# A nanobody against the helix and strand face of a thioesterase

The surface this nanobody covered belongs to a YbgC/FadM family acyl-CoA thioesterase from Pseudomonadota. Along one side ran a helix studded with glutamates. Beside them lay a hydrophobic patch, formed by aromatic residues of that helix, a second helical stretch and a neighbouring strand.

Target sequence: MAHTTHIKVRGYHLDLYSHVNNARYLEFLEEARWSFFEDKSDLPRFMKSGLALIVVNINIDYRHAATIGDELAIETSVKSLGNRSAVMHQRVVLQGSGKLVAEADVTFVAFDSRQGKAVAIDGELLALLQGLQEDKASMA

Starting nanobody: QLQLVESGGGLVQAGGSLRLSCTASGSVRHMGWFRQGPGKEREFVAYIRWITGRTYYADSVKGRFTISRDNAKNTLYLQMNSLKSEDTAVYYCAAYDSGSMLGTVWGKGTRVTVSS

Predicted structure:
């Protein structure tokens, strides 16, 4: 269903107000997407293939500030799948309380870096993304 | 536009040590090392994730090789100890530019030869 990644907030994540800097959340979301591919795929093979997943849009809402020592759980799922693109939904929550810190929709396009072209999401990548797809069948 | 420049390769005797460096020309998130031995396909060696510092190693190098980074110098290192003849290869630095989940930029490689 969803993939979860844990990140501990460190001092170098903080801004002048002792809260996690807004840009750092984008880095945490990226870490979580990488962690998914590490856990669920043969990442070295993907690294060799020339396949790139280019982020083209991030829509993020910041709900609650995190600070030093907080542990964040980042939940990643697939909201929708297109032919050459997908939208991942990511939620950043405080471990323990479950309070929502941030959430985002991240749109990416599959790209063959060797050809310089967008490509269809198929094969192993399609299967991986379908495995994270939120179960919406009960709503149809 | 991201460029990776490897250095530190050379000839070393079995049991010896060597440190490879890879300097990136721009912002990088994750970096790693691959190698290609004579007559072999390119194979994974190690990588490091920027945010967590988590490291990952191929089984063939665990306990002998250490990957690390110097953020101030934008440089990745591979400390190779207890080298064996089967470690002979061209070593390639790889990195992902920001905004890409699976894209890879490659260096031109540095040759390591381990003699018995």

All structures and outcomes described here were computed by a model, and none was measured at the bench. Each mutant was made from, and compared with, the working design, meaning the best sequence up to that point. Residues are numbered sequentially along each chain, without an antibody numbering scheme.

## Along the glutamate-bearing helix

His30Lys replaced a nanobody histidine that lay against the target's Trp34 and hydrogen-bonded to it. The mutant ranked worse. The model could not place it with confidence, so its contacts are unknown, but a flexible lysine may have been a poor substitute for a compact ring.

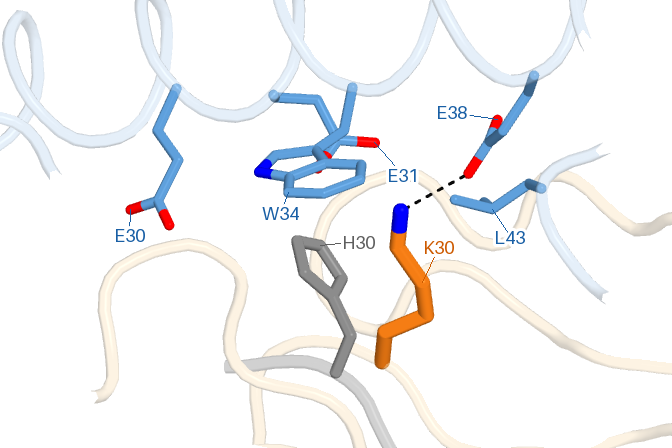
His30Lys, with the old side chain in gray, the new one in orange and target residues, including Trp34 and Glu38, in blue. Only one of the repeated predictions is pictured each time, with dashes for its possible hydrogen bonds; only those that persist from model to model count as bonds in the text.

Met101Thr shortened a residue in the nanobody's third variable loop, CDR3, that touched target Arg33 and Phe37. Predicted binding stayed about the same, and methionine was kept. No reliable pose emerged, though the tie suggests that the methionine side chain contributed little.

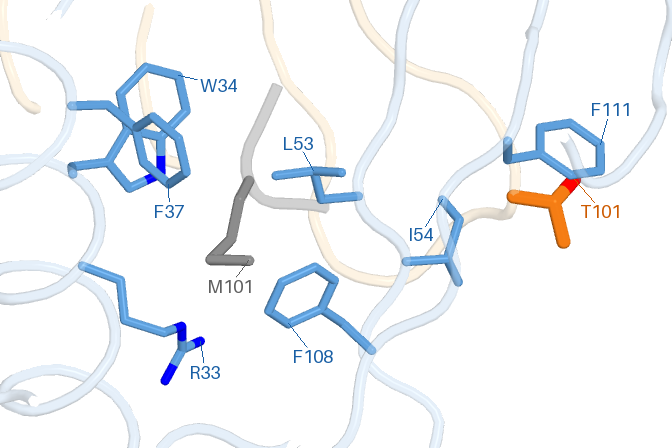
Met101Thr, laid onto the earlier design's pose, near target Arg33, Trp34 and Phe37.

Tyr56His changed a tyrosine that leaned on the target's Glu38 and gave it a hydrogen bond. This mutant ranked about level with the working design and was set aside. Histidine only grazed Glu38, while nanobody Trp50 picked up a contact with target Glu27. Either the bond mattered little or the new contact offset its loss.

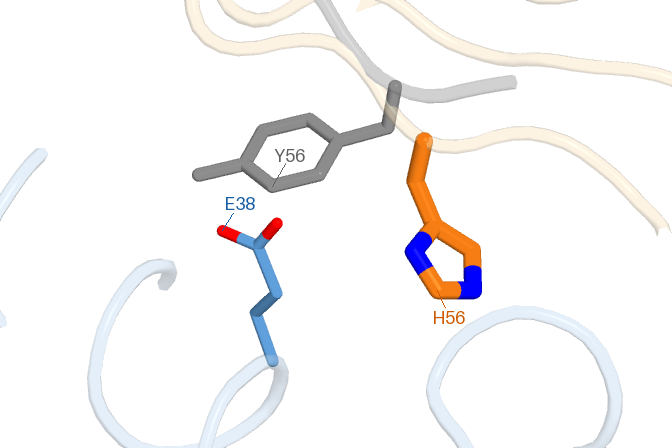
Tyr56His beside the target's Glu38.

## The hydrophobic patch and its rim

Leu102Phe put an aromatic ring where leucine had nestled among target Phe37, Phe46, Leu51 and Leu53. The substitution was predicted to strengthen binding and entered the working design. Phenylalanine kept those partners and also reached target Trp34, Leu43 and Met47, so it probably filled the patch more completely. Elsewhere, nanobody Trp50 met target Glu27, and nanobody Arg29 stopped resting against target Glu30.

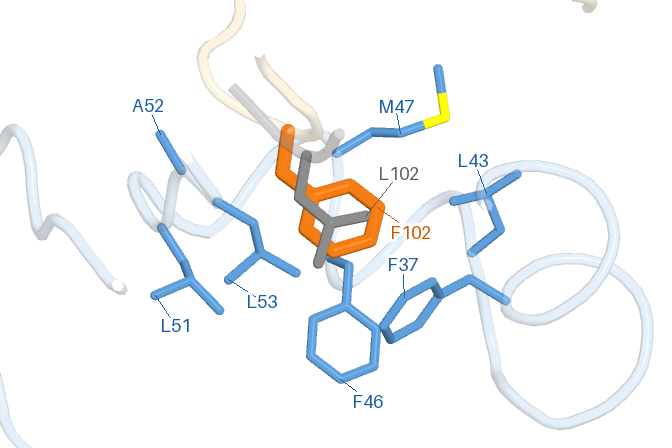
Leu102Phe among target Phe37, Leu43, Phe46, Met47, Leu51 and Leu53.

Phe102Ile exchanged that ring, with its contacts across the patch, for a branched aliphatic side chain. By the model, the mutant was less likely to bind. The nanobody shifted, leaving isoleucine with only a faint touch on target Ser113 and separating nanobody Tyr56 from target Glu38. New contacts, including nanobody Met101 with target Phe111, did not compensate. The patch apparently cared about size and shape as well as hydrophobicity.

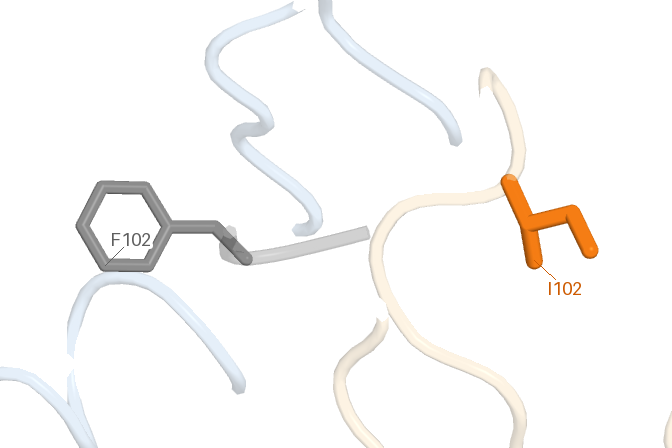
Phe102Ile, with the old binder laid onto the new pose and no target residue near enough to draw.

Ser98Asn enlarged a CDR3 serine that just brushed target Glu30. It ranked worse. Asparagine found no consistent partner, and the contact between nanobody Trp50 and target Glu27 disappeared. These small changes do not clearly explain the result.

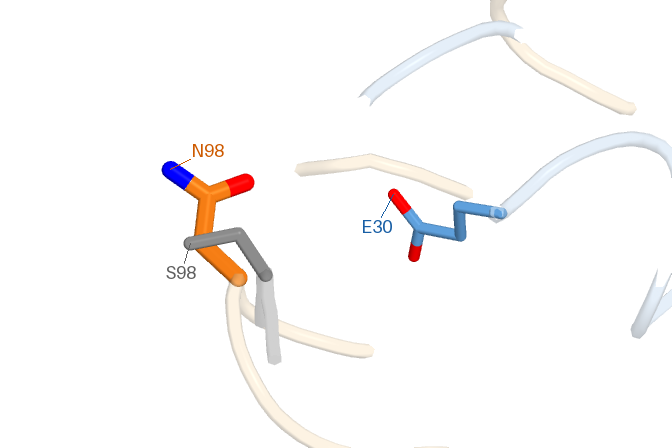
Ser98Asn near the target's Glu30.

Thr104Phe replaced a threonine that hydrogen-bonded to the backbone of target Met47. Predicted binding weakened sharply, and the mutant's placement was uncertain. A phenylalanine side chain cannot make that bond, and its bulk may not have fitted at the rim.

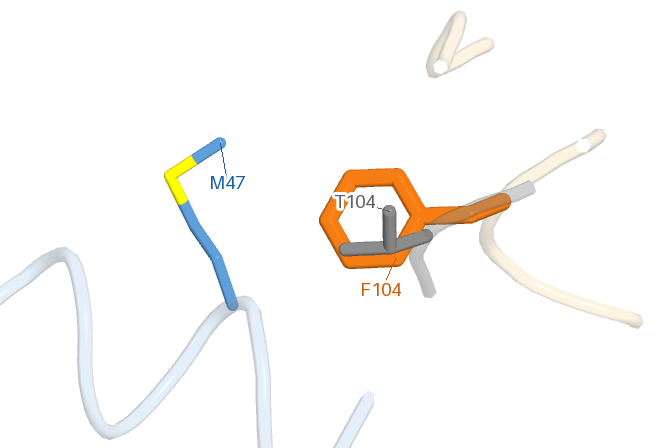
Thr104Phe next to the target's Met47.

## CDR3 between helix and strand

One mutant combined Tyr47Leu, Tyr96Met, Ser98Asp and Met101Asp. In the working design, Tyr47 touched target Leu43 and Met47, Tyr96 touched target Trp34 and Met47, and Ser98 skimmed target Glu30. Met101 lay against target Arg33, Trp34 and Phe37, with its backbone hydrogen-bonded to that of target Leu53. The combination ranked better, and all four substitutions were carried forward.

The nanobody settled into a different pose. Its Leu47 added target Pro44 to the old contacts, and its Met96 added target Phe37 and Phe46. Asp101 moved to the target's strand, touching Ile54 and hydrogen-bonding to the backbone of Val55. Nanobody Arg29 gained salt bridges with target Glu31 and Glu38, while nanobody Arg49 lost its bridge to Glu31. Asp98 sat near the like charge of target Glu30, which is normally unfavorable. Broader packing and new polar contacts may have outweighed that cost, but this mutant alone cannot assign credit to any one substitution.

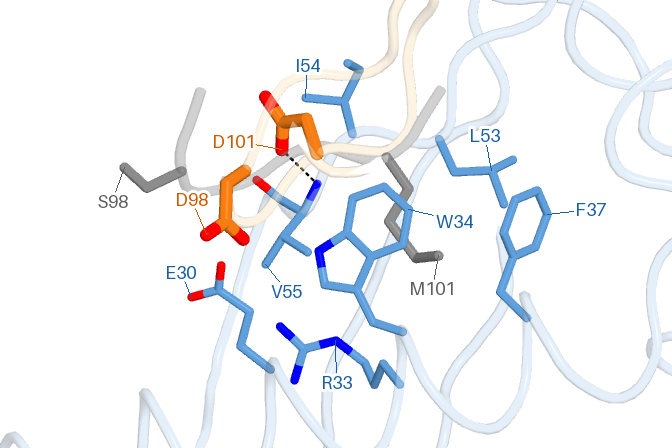
Met101Asp and Ser98Asp, with target residues including Glu30, Trp34, Ile54 and Val55.

Asp101Leu swapped the aspartate at target Ile54 and Val55 for a nonpolar residue of similar shape. The mutant was predicted to bind far worse. Leucine turned toward target Trp34, Phe37 and Leu53, much as methionine had. The pose shifted, and nanobody Arg29 traded its bridges to target Glu31 and Glu38 for one to Glu30. Aspartate's bond to the strand probably helped to hold the new arrangement.

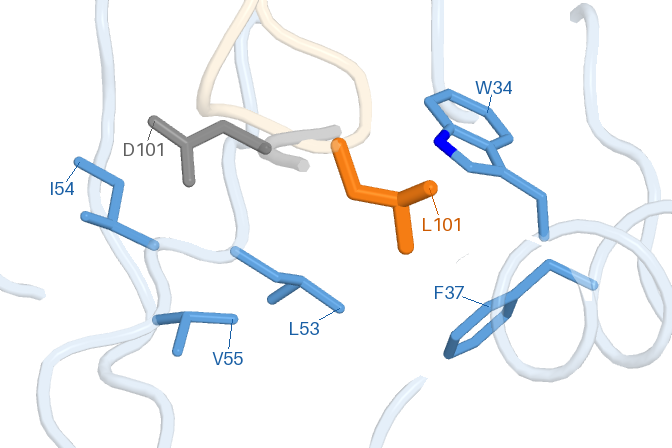
Asp101Leu with target Trp34, Phe37, Leu53, Ile54 and Val55.

Phe102Leu restored the starting residue at a position that now contacted target Arg33, Trp34, Phe37, Phe46 and Leu53, and shared a backbone hydrogen bond with Leu53. It ranked far worse. Leucine made only a glancing contact with target Ala52, and nanobody Met96 lost target Phe37. Although leucine had reached the patch in the starting design, the remodelled loop seemed to depend on the larger ring.

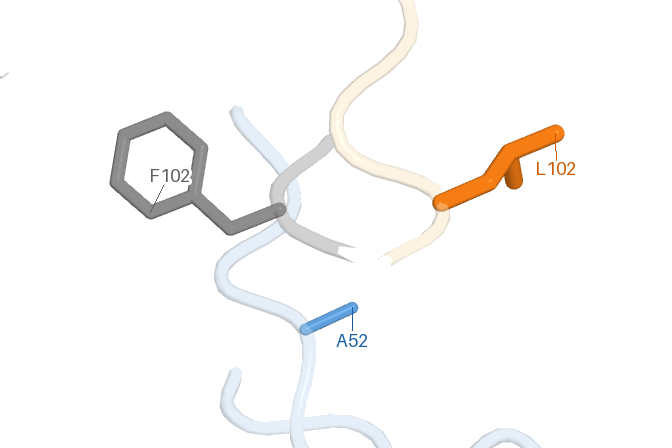
Phe102Leu near target Ala52, with the old binder laid onto the new pose.

Asp97Pro altered a CDR3 residue that scarcely reached target Trp34. The model judged this mutant more likely to bind, and it became the working design. Proline touched Trp34 just as lightly, and nanobody Phe34 lost a contact with target Lys48, so the contacts do not explain the gain. Proline may have stiffened the loop in a useful shape, or removing a negative charge near an acidic surface may have helped.

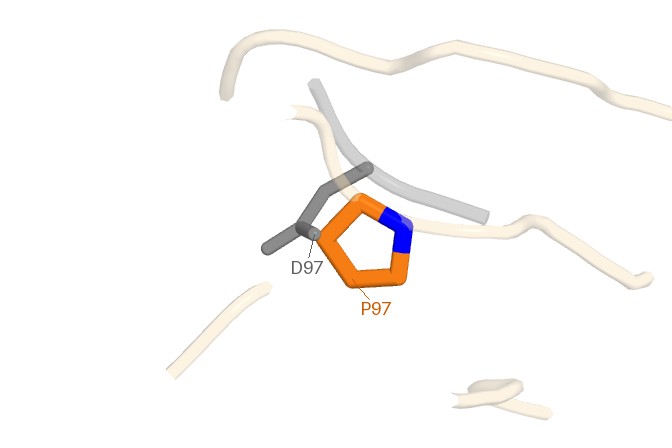
Asp97Pro, with no target residue close enough to be shown.

## The acidic side and the neighbouring patch

Arg29Thr, Gly99Ile, Asp101Ser and Gly103Leu arrived together. Arg29 had bridged target Glu31 and Glu38 while lying against Trp34, and the backbone of Gly99 had hydrogen-bonded to that same tryptophan. Asp101 had held target Ile54 and Val55, and Gly103 had lightly touched target Leu51 and Ala52. The set was predicted to weaken binding greatly.

Thr29 kept only the Trp34 contact, and Ile99 had no stable partner. Ser101 moved to target Leu53, while Leu103 rested on target Ala52. The lost salt bridges and hydrogen bonds are plausible causes, as is crowding where the glycines had been, but their effects cannot be separated.

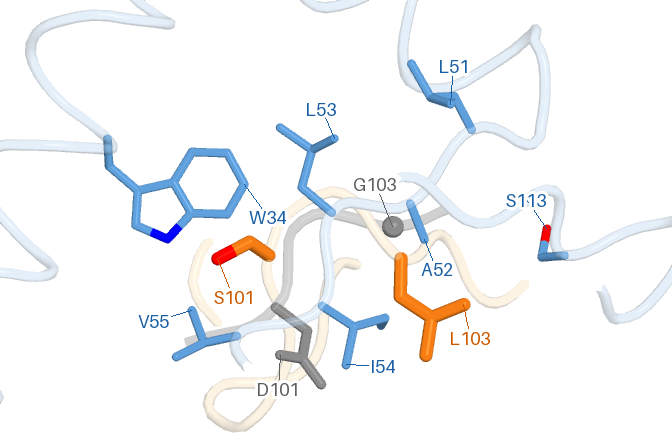
Asp101Ser and Gly103Leu, with target residues including Leu51, Ala52, Leu53, Ile54 and Val55.

Arg29Trp changed only the arginine, placing a large neutral ring at the position that had engaged target Glu31, Trp34 and Glu38. The mutant ranked far worse, and the model gave it no dependable pose. Tryptophan cannot form salt bridges, which probably mattered beside these glutamates.

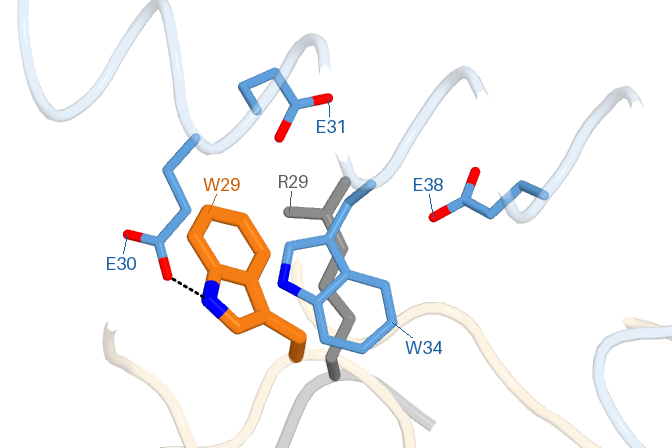
Arg29Trp with target Glu30, Glu31, Trp34 and Glu38.

Arg29Tyr replaced the same bridging arginine with a ring bearing a hydroxyl. By the model, binding became much less likely. In a shifted pose, tyrosine touched target Trp34 and hydrogen-bonded to target Glu30, while nanobody Arg49 took over the bridges to Glu31 and Glu38. Nanobody Phe34 and Met96 lost their contacts with target Met47 and Phe37, respectively. The positive charge appeared most useful when supplied from position 29.

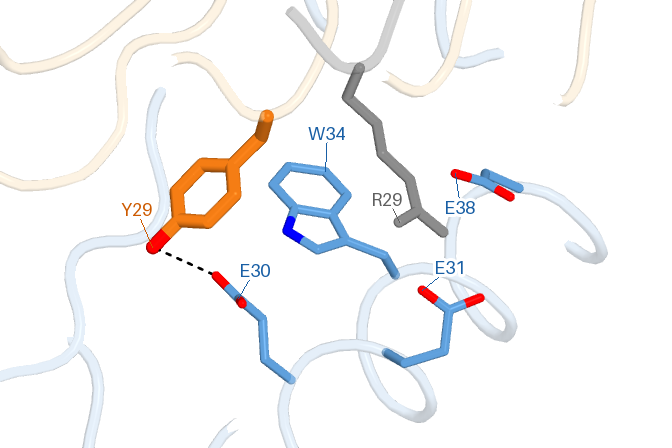
Arg29Tyr beside target Glu30, Glu31, Trp34 and Glu38.

Phe102Gly removed the side chain that sat among target Arg33, Trp34, Phe37, Phe46 and Leu53. This mutant was predicted to bind far worse. Glycine retained just a marginal contact with target Ala52, the backbone bond to Leu53 vanished, and nanobody Met96 again lost target Phe37. As with isoleucine and leucine, the likely problem was an underfilled patch.

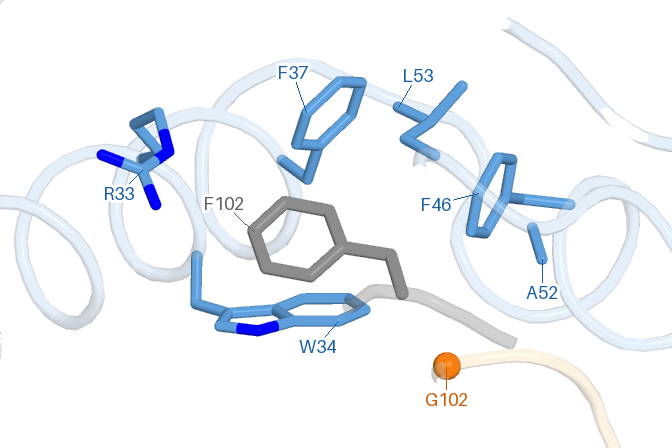
Phe102Gly with target Arg33, Trp34, Phe37, Phe46, Ala52 and Leu53.

## The interface as a whole

The best design overall was the one produced by Asp97Pro. It carried Tyr47Leu, Tyr96Met, Asp97Pro, Ser98Asp, Met101Asp and Leu102Phe, ranked far better than the start, and had a confidently predicted interface.

Final nanobody: QLQLVESGGGLVQAGGSLRLSCTASGSVRHMGWFRQGPGKEREFVALIRWITGRTYYADSVKGRFTISRDNAKNTLYLQMNSLKSEDTAVYYCAAMPDGSDFGTVWGKGTRVTVSS

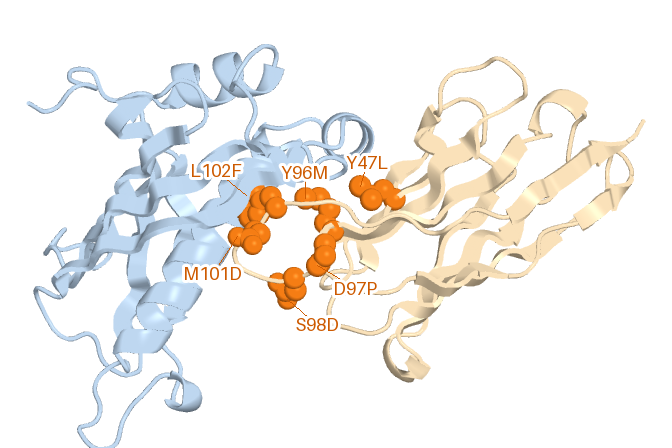
The final complex, with the target in pale blue, the binder in pale orange and side chains that differ from the start as orange spheres.

The predictions favored a binder that combined hydrophobic packing with well-placed polar contacts. At nanobody position 102 they preferred phenylalanine, seated among target Trp34, Phe37, Phe46 and Leu53. In the final pose, they also favored aspartate at 101, bonded to the backbone of target Val55, and arginine at 29, bridging target Glu31 and Glu38. Proline at 97 helped while hardly touching the target. Nanobody Leu47 and Met96 extended the hydrophobic contact, although they, like Asp98, were never tested alone.

The changes to avoid, by the model, were smaller side chains at 102, neutral ones at 29 and leucine in place of Asp101. In the earlier pose, lysine at 30, asparagine at 98 and phenylalanine at 104 also ranked worse. Added hydrophobic bulk was favored inside the patch, while the positions around it generally did better with side chains that matched the target's charges and exposed backbone.